Side-chain replacements in a minibinder against a DUF5753 protein

The target was a DUF5753 domain-containing protein.

Target sequence: MRLHGPAPDTLVALALHERMARTITGYEPFTVPSLAQTEDYARALTGDSAIAAARIARQEALHTLNRPDTVLYVLEAAVRGVVGGPAVMRDQMLRLAMMCETTRVTPRLVPMDAPFDDAVVRNGALLTFTEPIKPLAYAETDTATVFHEAPQIVAHYETKMRRLDALALPPAQSRAIFTHWADVYDRLV

Starting binder sequence: MKRTKKEREKAKKAARREMIDALKGLLKGDPNDPEQRWWRERLDEFARKFFGKPLEEVTFDEFEKFL

Structure prediction before any mutation:
Amino acid sequence: MRLHGPAPDTLVALALHERMARTITGYEPFTVPSLAQTEDYARALTGDSAIAAARIARQEALHTLNRPDTVLYVLEAAVRGVVGGPAVMRDQMLRLAMMCETTRVTPRLVPMDAPFDDAVVRNGALLTFTEPIKPLAYAETDTATVFHEAPQIVAHYETKMRRLDALALPPAQSRAIFTHWADVYDRLV
Amino acid sequence: MKRTKKEREKAKKAARREMIDALKGLLKGDPNDPEQRWWRERLDEFARKFFGKPLEEVTFDEFEKFL
Repeated sequence: MRLHGPAPDTLVALALHERMARTITGYEPFTVPSLAQTEDYARALTGDSAIAAARIARQEALHTLNRPDTVLYVLEAAVRGVVGGPAVMRDQMLRLAMMCETTRVTPRLVPMDAPFDDAVVRNGALLTFTEPIKPLAYAETDTATVFHEAPQIVAHYETKMRRLDALALPPAQSRAIFTHWADVYDRLV
Repeated sequence: MKRTKKEREKAKKAARREMIDALKGLLKGDPNDPEQRWWRERLDEFARKFFGKPLEEVTFDEFEKFL
């Protein structure tokens, strides 16, 4: 299913799926994943306070009922690319570091010296559910979000996420890198 | 520019209100909207799994608990 833009129907449907998921795995190569963004980072990135607020509302939906095991892969390029200035980046890195200490939503760093392949160069997300609910995969373009439930396409995203899992640092090492960059940005404020 | 804590909280409440309004529209359904049909088929699976009834029989209050 191909869906265009950040339509309200798509946002609420995705939020419901995230709340009901057993697992969530997401990857963004050049930005902090939406589920891990601070409001200031989201606002600076998008230039739109309403989009930023929607991203924060979506994250808050993960707090209460079904607590999916969530892993968010973050390429080191996203840590080093400045969004909104050093104060915004410092606070974003501190958020990622704090999240590494939780079992619910865990950022993991993919270092720049990892061998790059197709799994690393494109964004994607995969949600799994209890039977009989089919998995849901998606990827974003500039103008659309593309959702998939066909088994052969879901299998592609499963392979992508296994590859990212092999490349990414463990949570403790990821936390150390996020903390280091928070300190770097703090000195530039 | 500094934004107050009140301004941030107001924007978050407005975003949640838009999500609630979108849910009401999605549950009502538009037969001419293939995107809503696709999502409603998946939401019907959730309704049957978690409420033991088809999507059409689930109230907004029951479904809102998942937001």

All structures and outcomes described here were computed from models of the interface, and none was measured.

Step 1. L67W replaced the binder's last residue, Leu67, which rested on target Leu16 and made a backbone hydrogen bond to target Arg19. The prediction for L67W was a worse binder. Trp67 kept these contacts and also lay against target Arg19 and Met20, so the contacts alone did not explain the loss, although the bulky ring may have fitted awkwardly. The starting design remained the parent sequence.

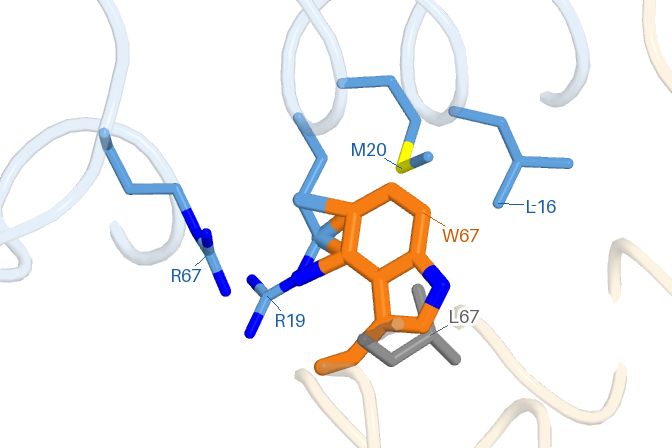
L67W beside target Leu16, Arg19 and Met20, with the old binder overlaid on the new pose, the old side chain gray, the new one orange and target residues blue. In every panel, a dashed line is a polar contact in that particular model; the text counts only contacts that most of the models share.

Step 2. K65S/F66L/L67I changed the binder's tail, where Lys65 grazed target Arg19, Phe66 lay on target Met20 with its backbone bonded to Arg19, and Leu67 met target Leu16. In this variant, predicted binding was about as strong as in the parent sequence, which was kept. Ser65 made no lasting contact, Leu66 held Met20 but lost the hydrogen bond, and Ile67 touched Leu16 and Arg19. The new hydrophobic residues probably did much the same job as the old.

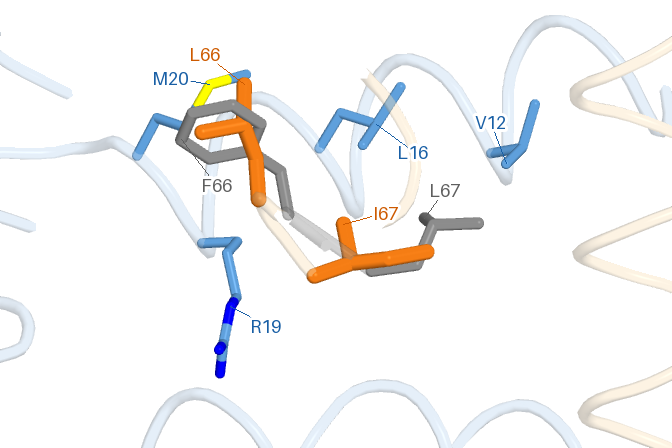
F66L/L67I near target Val12, Leu16, Arg19 and Met20.

Step 3. A15W/L23G altered the binder's first helix, where Ala15 brushed target Ala53, Ala54 and Ala57, and Leu23 brushed target Val12 and Leu16. With these replacements, the binder was expected to bind worse, and neither was kept. Trp15 settled against target Ala54, Ala57 and Arg58, while Gly23 only skimmed Val12. Glycine may have loosened the helix, or tryptophan may have crowded the surface.

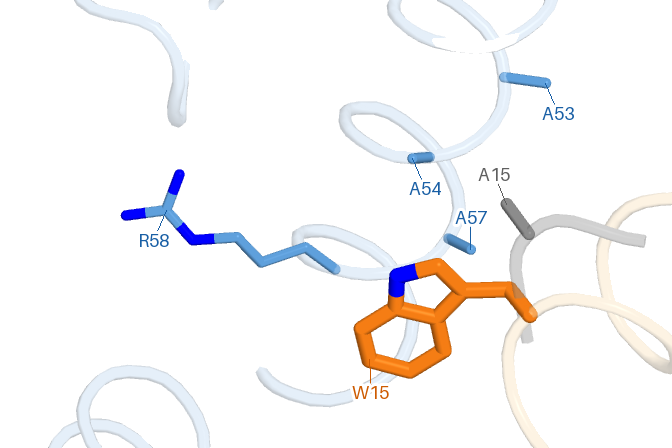
A15W facing target Ala53, Ala54, Ala57 and Arg58.

Step 4. A11G/K12V replaced binder Ala11, in light contact with target Ala53, and Lys12, which lay along target Ile56 and formed a salt bridge with target Glu60. Introducing the pair raised the predicted affinity, and the variant became the parent sequence. Gly11 stayed peripheral, while binder Val12 nestled against target Ile56 and Ala57, and binder Arg16 took over the bridge to Glu60. A compact hydrophobic side chain plausibly suited this patch, though neither replacement was tested alone.

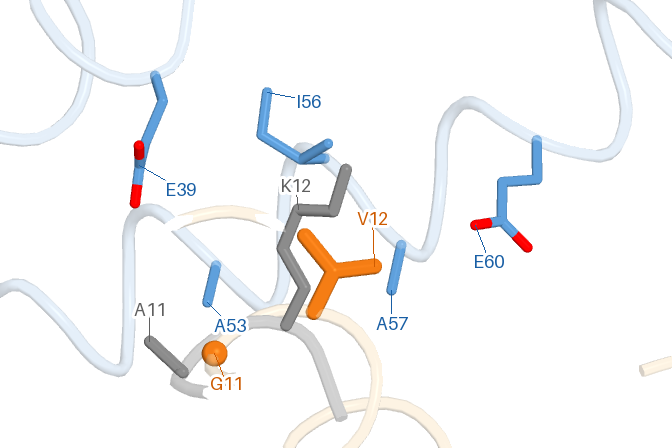
A11G/K12V near target Ala53, Ile56, Ala57 and Glu60.

Step 5. W39V/E45I/F50N changed the binder's second helix. Trp39 spanned target Leu3, Thr10, Ala13, His17, Leu136 and Phe147, Glu45 skirted the target loop around Ile133, and Phe50 rested on target Met20. The computed result was a worse binder, and the parent sequence stood. Ile45 leaned on Ile133, but Val39 and Asn50 scarcely reached the target. The lost aromatic packing probably outweighed that gain.

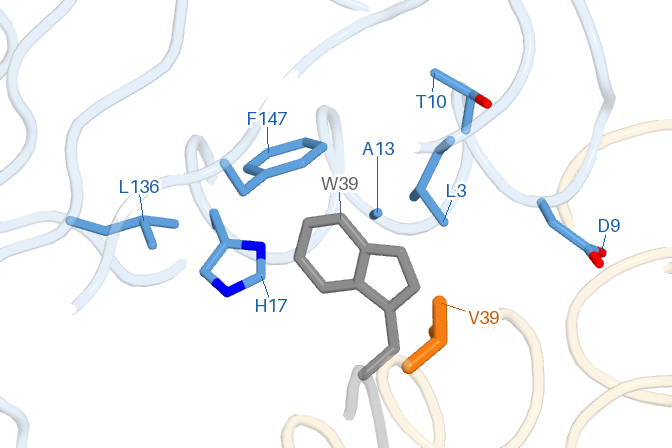
W39V among target Leu3, Thr10, Ala13, His17, Leu136 and Phe147.

Step 6. L67Q replaced binder Leu67, which now touched target Val12 and Leu16 and still bonded through its backbone to target Arg19. In the L67Q variant, modelled binding was stronger than in the parent sequence, and the replacement was carried forward. Gln67 lay loosely beside target Thr64, Leu65 and Asn66, while binder Met19 and Leu23 gained contacts with target Val12 and Leu16, respectively. A polar tail may have vacated this hydrophobic patch and let the first helix settle onto it.

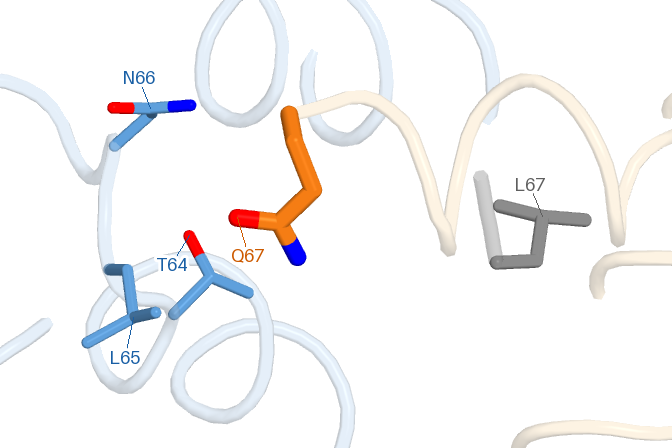
L67Q near target Thr64, Leu65 and Asn66, with the old binder overlaid on the new pose.

Step 7. F46L replaced binder Phe46, which sat among target His17, Met20, Phe129 and Ile133. With F46L made, the binder was predicted to bind worse, so the parent sequence was retained. Leu46 reached the same residues, although binder Phe50 lost touch with target Thr130. The larger, flat phenylalanine ring probably filled this pocket more completely.

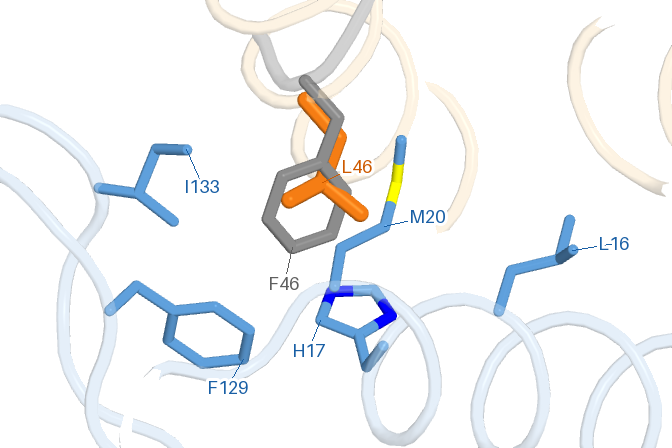
F46L among target His17, Met20, Phe129 and Ile133.

Step 8. L43I/F60E replaced binder Leu43, which touched target Ala13, Leu16 and His17, and Phe60, which covered target Val12 and Leu16 from the third helix. Introducing them sharply lowered the predicted affinity, and both were dropped. The binder shifted on the target, Ile43 retained only Leu16, and Glu60 found no stable partner. A charge facing a hydrophobic patch was a likely cause, but the different branching of isoleucine may have contributed.

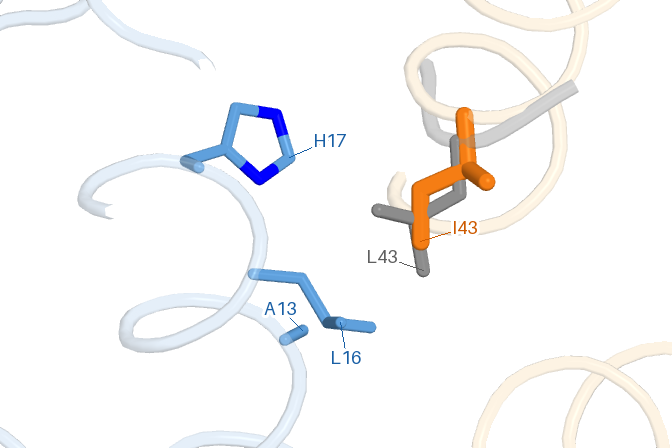
L43I beside target Ala13, Leu16 and His17.

Step 9. L23N/E45I/E64A replaced binder Leu23, lying on target Val12 and Leu16, Glu45, lying on target Ile133, and Glu64, whose backbone bonded to target Arg19. The prediction was a far worse binder, leaving the parent sequence in place. Asn23 lost steady contact, Ile45 moved to target Pro132, and Ala64 preserved the backbone bond. Removing leucine from the hydrophobic patch seemed the likeliest cause, though it was not isolated.

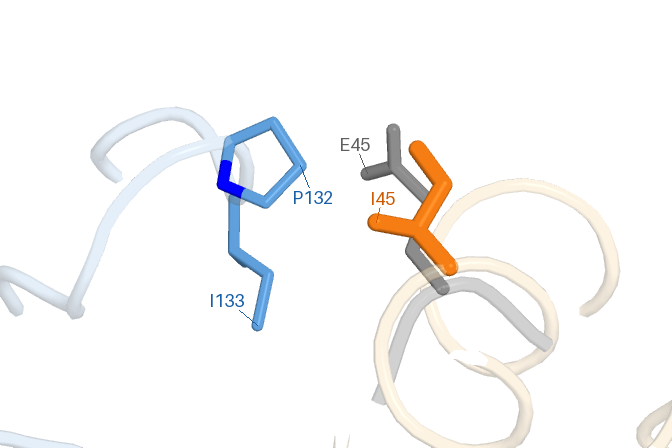
E45I beside target Pro132 and Ile133.

Step 10. W38F/W39K/E41R altered the second helix. Binder Trp38 lay on target Leu136 and Phe147 and hydrogen-bonded to target Glu149, Trp39 covered target Thr10, Ala13, His17, Leu136 and Phe147, and Glu41 had no regular partner. In this variant, predicted binding was stronger than in the parent sequence, which it replaced. Phe38 kept the packing without the hydrogen bond. Lys39 ran along Ala13 and Phe147, hydrogen-bonded to Thr10 and formed a salt bridge with target Asp9, while Arg41 paired with Glu149. Matching these acidic residues with positive charges probably helped, but the gain belonged to the set as a whole.

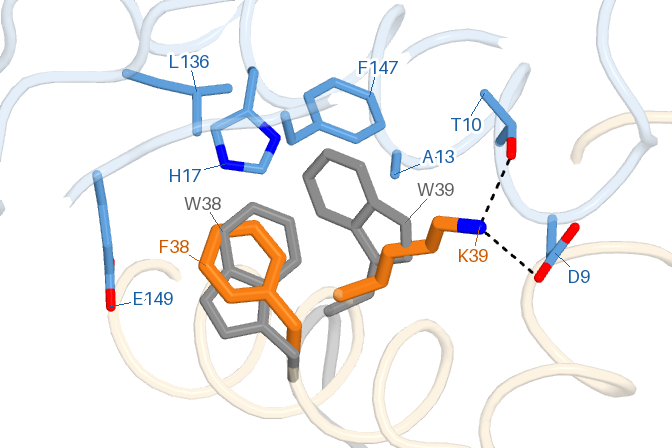
W38F/W39K near target Asp9, Thr10, Leu136, Phe147 and Glu149.

Step 11. L23Y/L43D replaced binder Leu23 and Leu43, both resting on target Leu16. With these replacements, the binder was expected to bind far worse, and they were discarded. It could not be placed reliably on the target, so no new contacts could be assigned. Burying aspartate, forcing in a larger tyrosine, or both may have disrupted the hydrophobic centre of the interface.

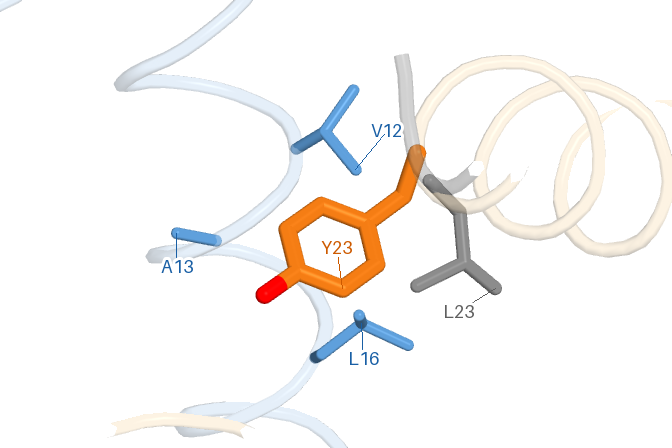
L23Y with target Val12, Ala13 and Leu16.

Step 12. A22I replaced binder Ala22, which fitted against target Pro8 and Val12. Introducing A22I greatly lowered the computed affinity, and the parent sequence was kept. Ile22 held those contacts and added target Asp9, but binder Ala15 and Met19 came away from target Ala54 and Leu11, respectively. The larger side chain probably acted as a wedge where the two proteins approached closely.

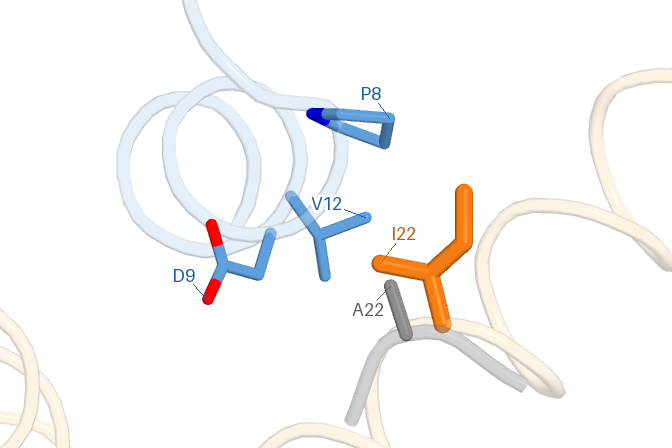
A22I facing target Pro8, Asp9 and Val12.

Step 13. E18P/F46L replaced binder Glu18, salt-bridged to target Arg2, and Phe46, in the pocket of target His17, Met20, Phe129 and Ile133. The modelled outcome was a worse binder, which was not retained. Pro18 made no lasting contact, and Leu46 stayed in the pocket. Proline may have disturbed the first helix, but F46L had been unfavorable alone and could have accounted for the decline.

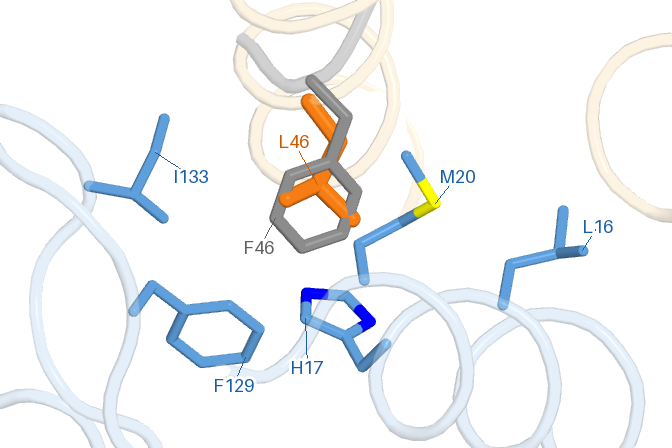
F46L with target Leu16, His17, Met20, Phe129 and Ile133.

Step 14. Q67Y replaced binder Gln67, which only brushed target Arg19, Leu65 and Asn66. In the Q67Y variant, predicted binding was much weaker than in the parent sequence, so glutamine stayed. Tyr67 pressed against target Ala15, Arg19 and Ala61, while binder Lys39 and Lys49 lost contact with target Phe147 and Pro132, respectively. As with tryptophan, a terminal ring added local contacts, perhaps at the expense of the fit elsewhere.

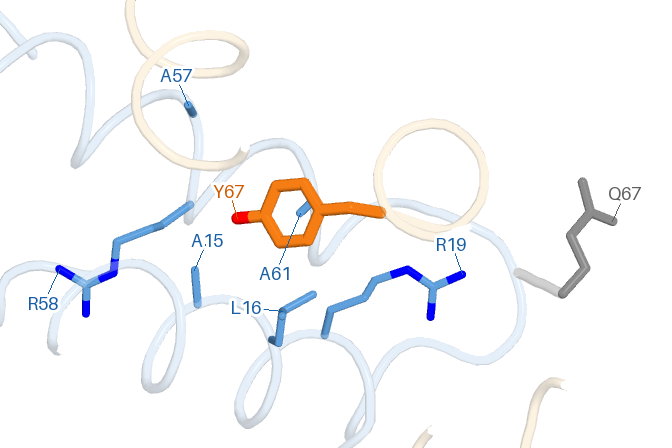
Q67Y near target Ala15, Arg19 and Ala61, with the old binder overlaid on the new pose.

Step 15. E18K reversed the charge of binder Glu18, the salt-bridge partner of target Arg2. With E18K made, the binder was predicted to bind about equally well, and the parent sequence was unchanged. Lys18 gave up the bridge and merely grazed target Ala50. The bridge therefore seemed to contribute little, as is common for charge pairs exposed to water.

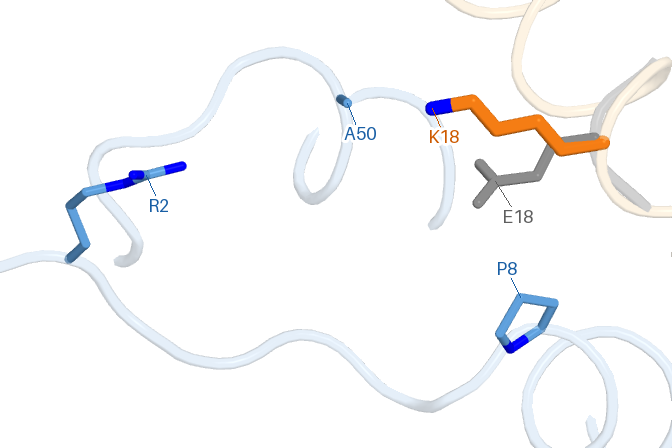
E18K with target Arg2, Pro8 and Ala50.

Step 16. K39G/F46L/F66Y replaced binder Lys39, engaged with target Asp9, Thr10, Ala13 and Phe147, Phe46, in its pocket beside target Phe129, and Phe66, in contact with target Arg19 and Met20. Introducing the set lowered the expected affinity, and it was not kept. Gly39 lost its hold on the target, Leu46 kept its neighbours, and Tyr66 touched target Met20 and Asn66 without the backbone bond to Arg19. The missing lysine contacts and a less well filled pocket may both have mattered.

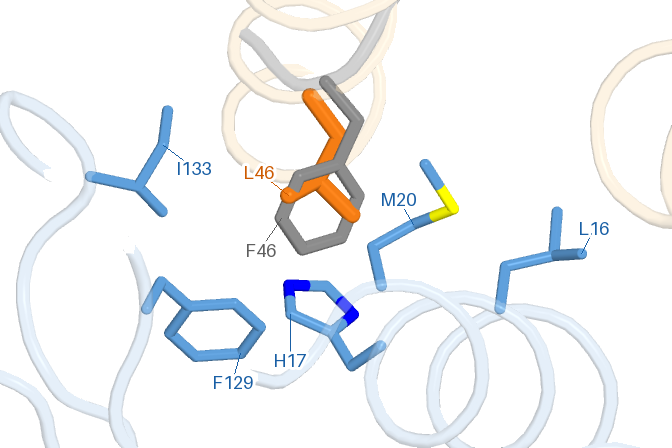
F46L beside target His17, Met20, Phe129 and Ile133.

Step 17. R42A/F50L/F66W replaced binder Arg42, Phe50 and Phe66. Arg42 lay on target Leu136, hydrogen-bonded to target His17 and the Lys134 backbone, and formed a salt bridge with target Glu149. Both phenylalanines touched target Met20, and Phe50 also met target Ile133. The prediction was a far worse binder, and the parent sequence stood. No dependable arrangement of the complex emerged. Alanine could not have supplied arginine's polar bonds, a plausible cause, although the other replacements may have shared the blame.

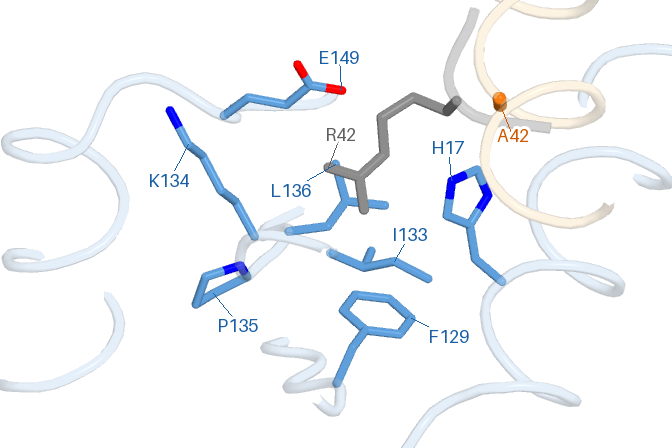
R42A with target His17, Lys134, Leu136 and Glu149.

The best design was that of step 10, carrying A11G/K12V/W38F/W39K/E41R/L67Q. It was predicted to bind far better than the starting design, through a confidently modelled interface.

Final binder sequence: MKRTKKEREKGVKAARREMIDALKGLLKGDPNDPEQRFKRRRLDEFARKFFGKPLEEVTFDEFEKFQ

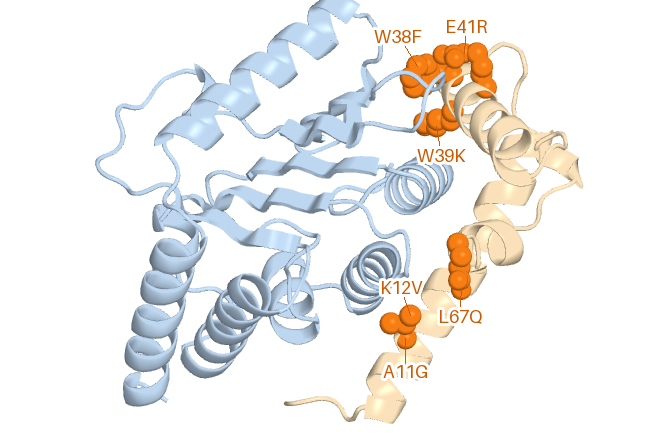
The whole final complex, with the target pale blue, the binder pale orange and side chains that differ from the start as orange spheres.

The predictions favored a hydrophobic centre, with binder Met19, Leu23, Leu43, Phe60 and Phe63 covering the target helix around Val12, Leu16 and Met20. Single replacements supported a small alanine at binder position 22 and phenylalanine over leucine at 46, in the pocket by target His17, Phe129 and Ile133. Evidence from combined replacements favored binder Val12 against target Ile56 and Ala57, aromatic residues at binder positions 38 and 50, and long, positive side chains nearby: Lys39 toward target Asp9, and Arg41 and Arg42 toward target Glu149. Glutamine was preferred at binder position 67, while position 18 accepted either charge.

The predictions disfavored extra bulk at binder position 22 and aromatic rings at 67. They also went against combinations that put polar or charged residues at 23, 43 or 60, or short side chains at 39 or 42.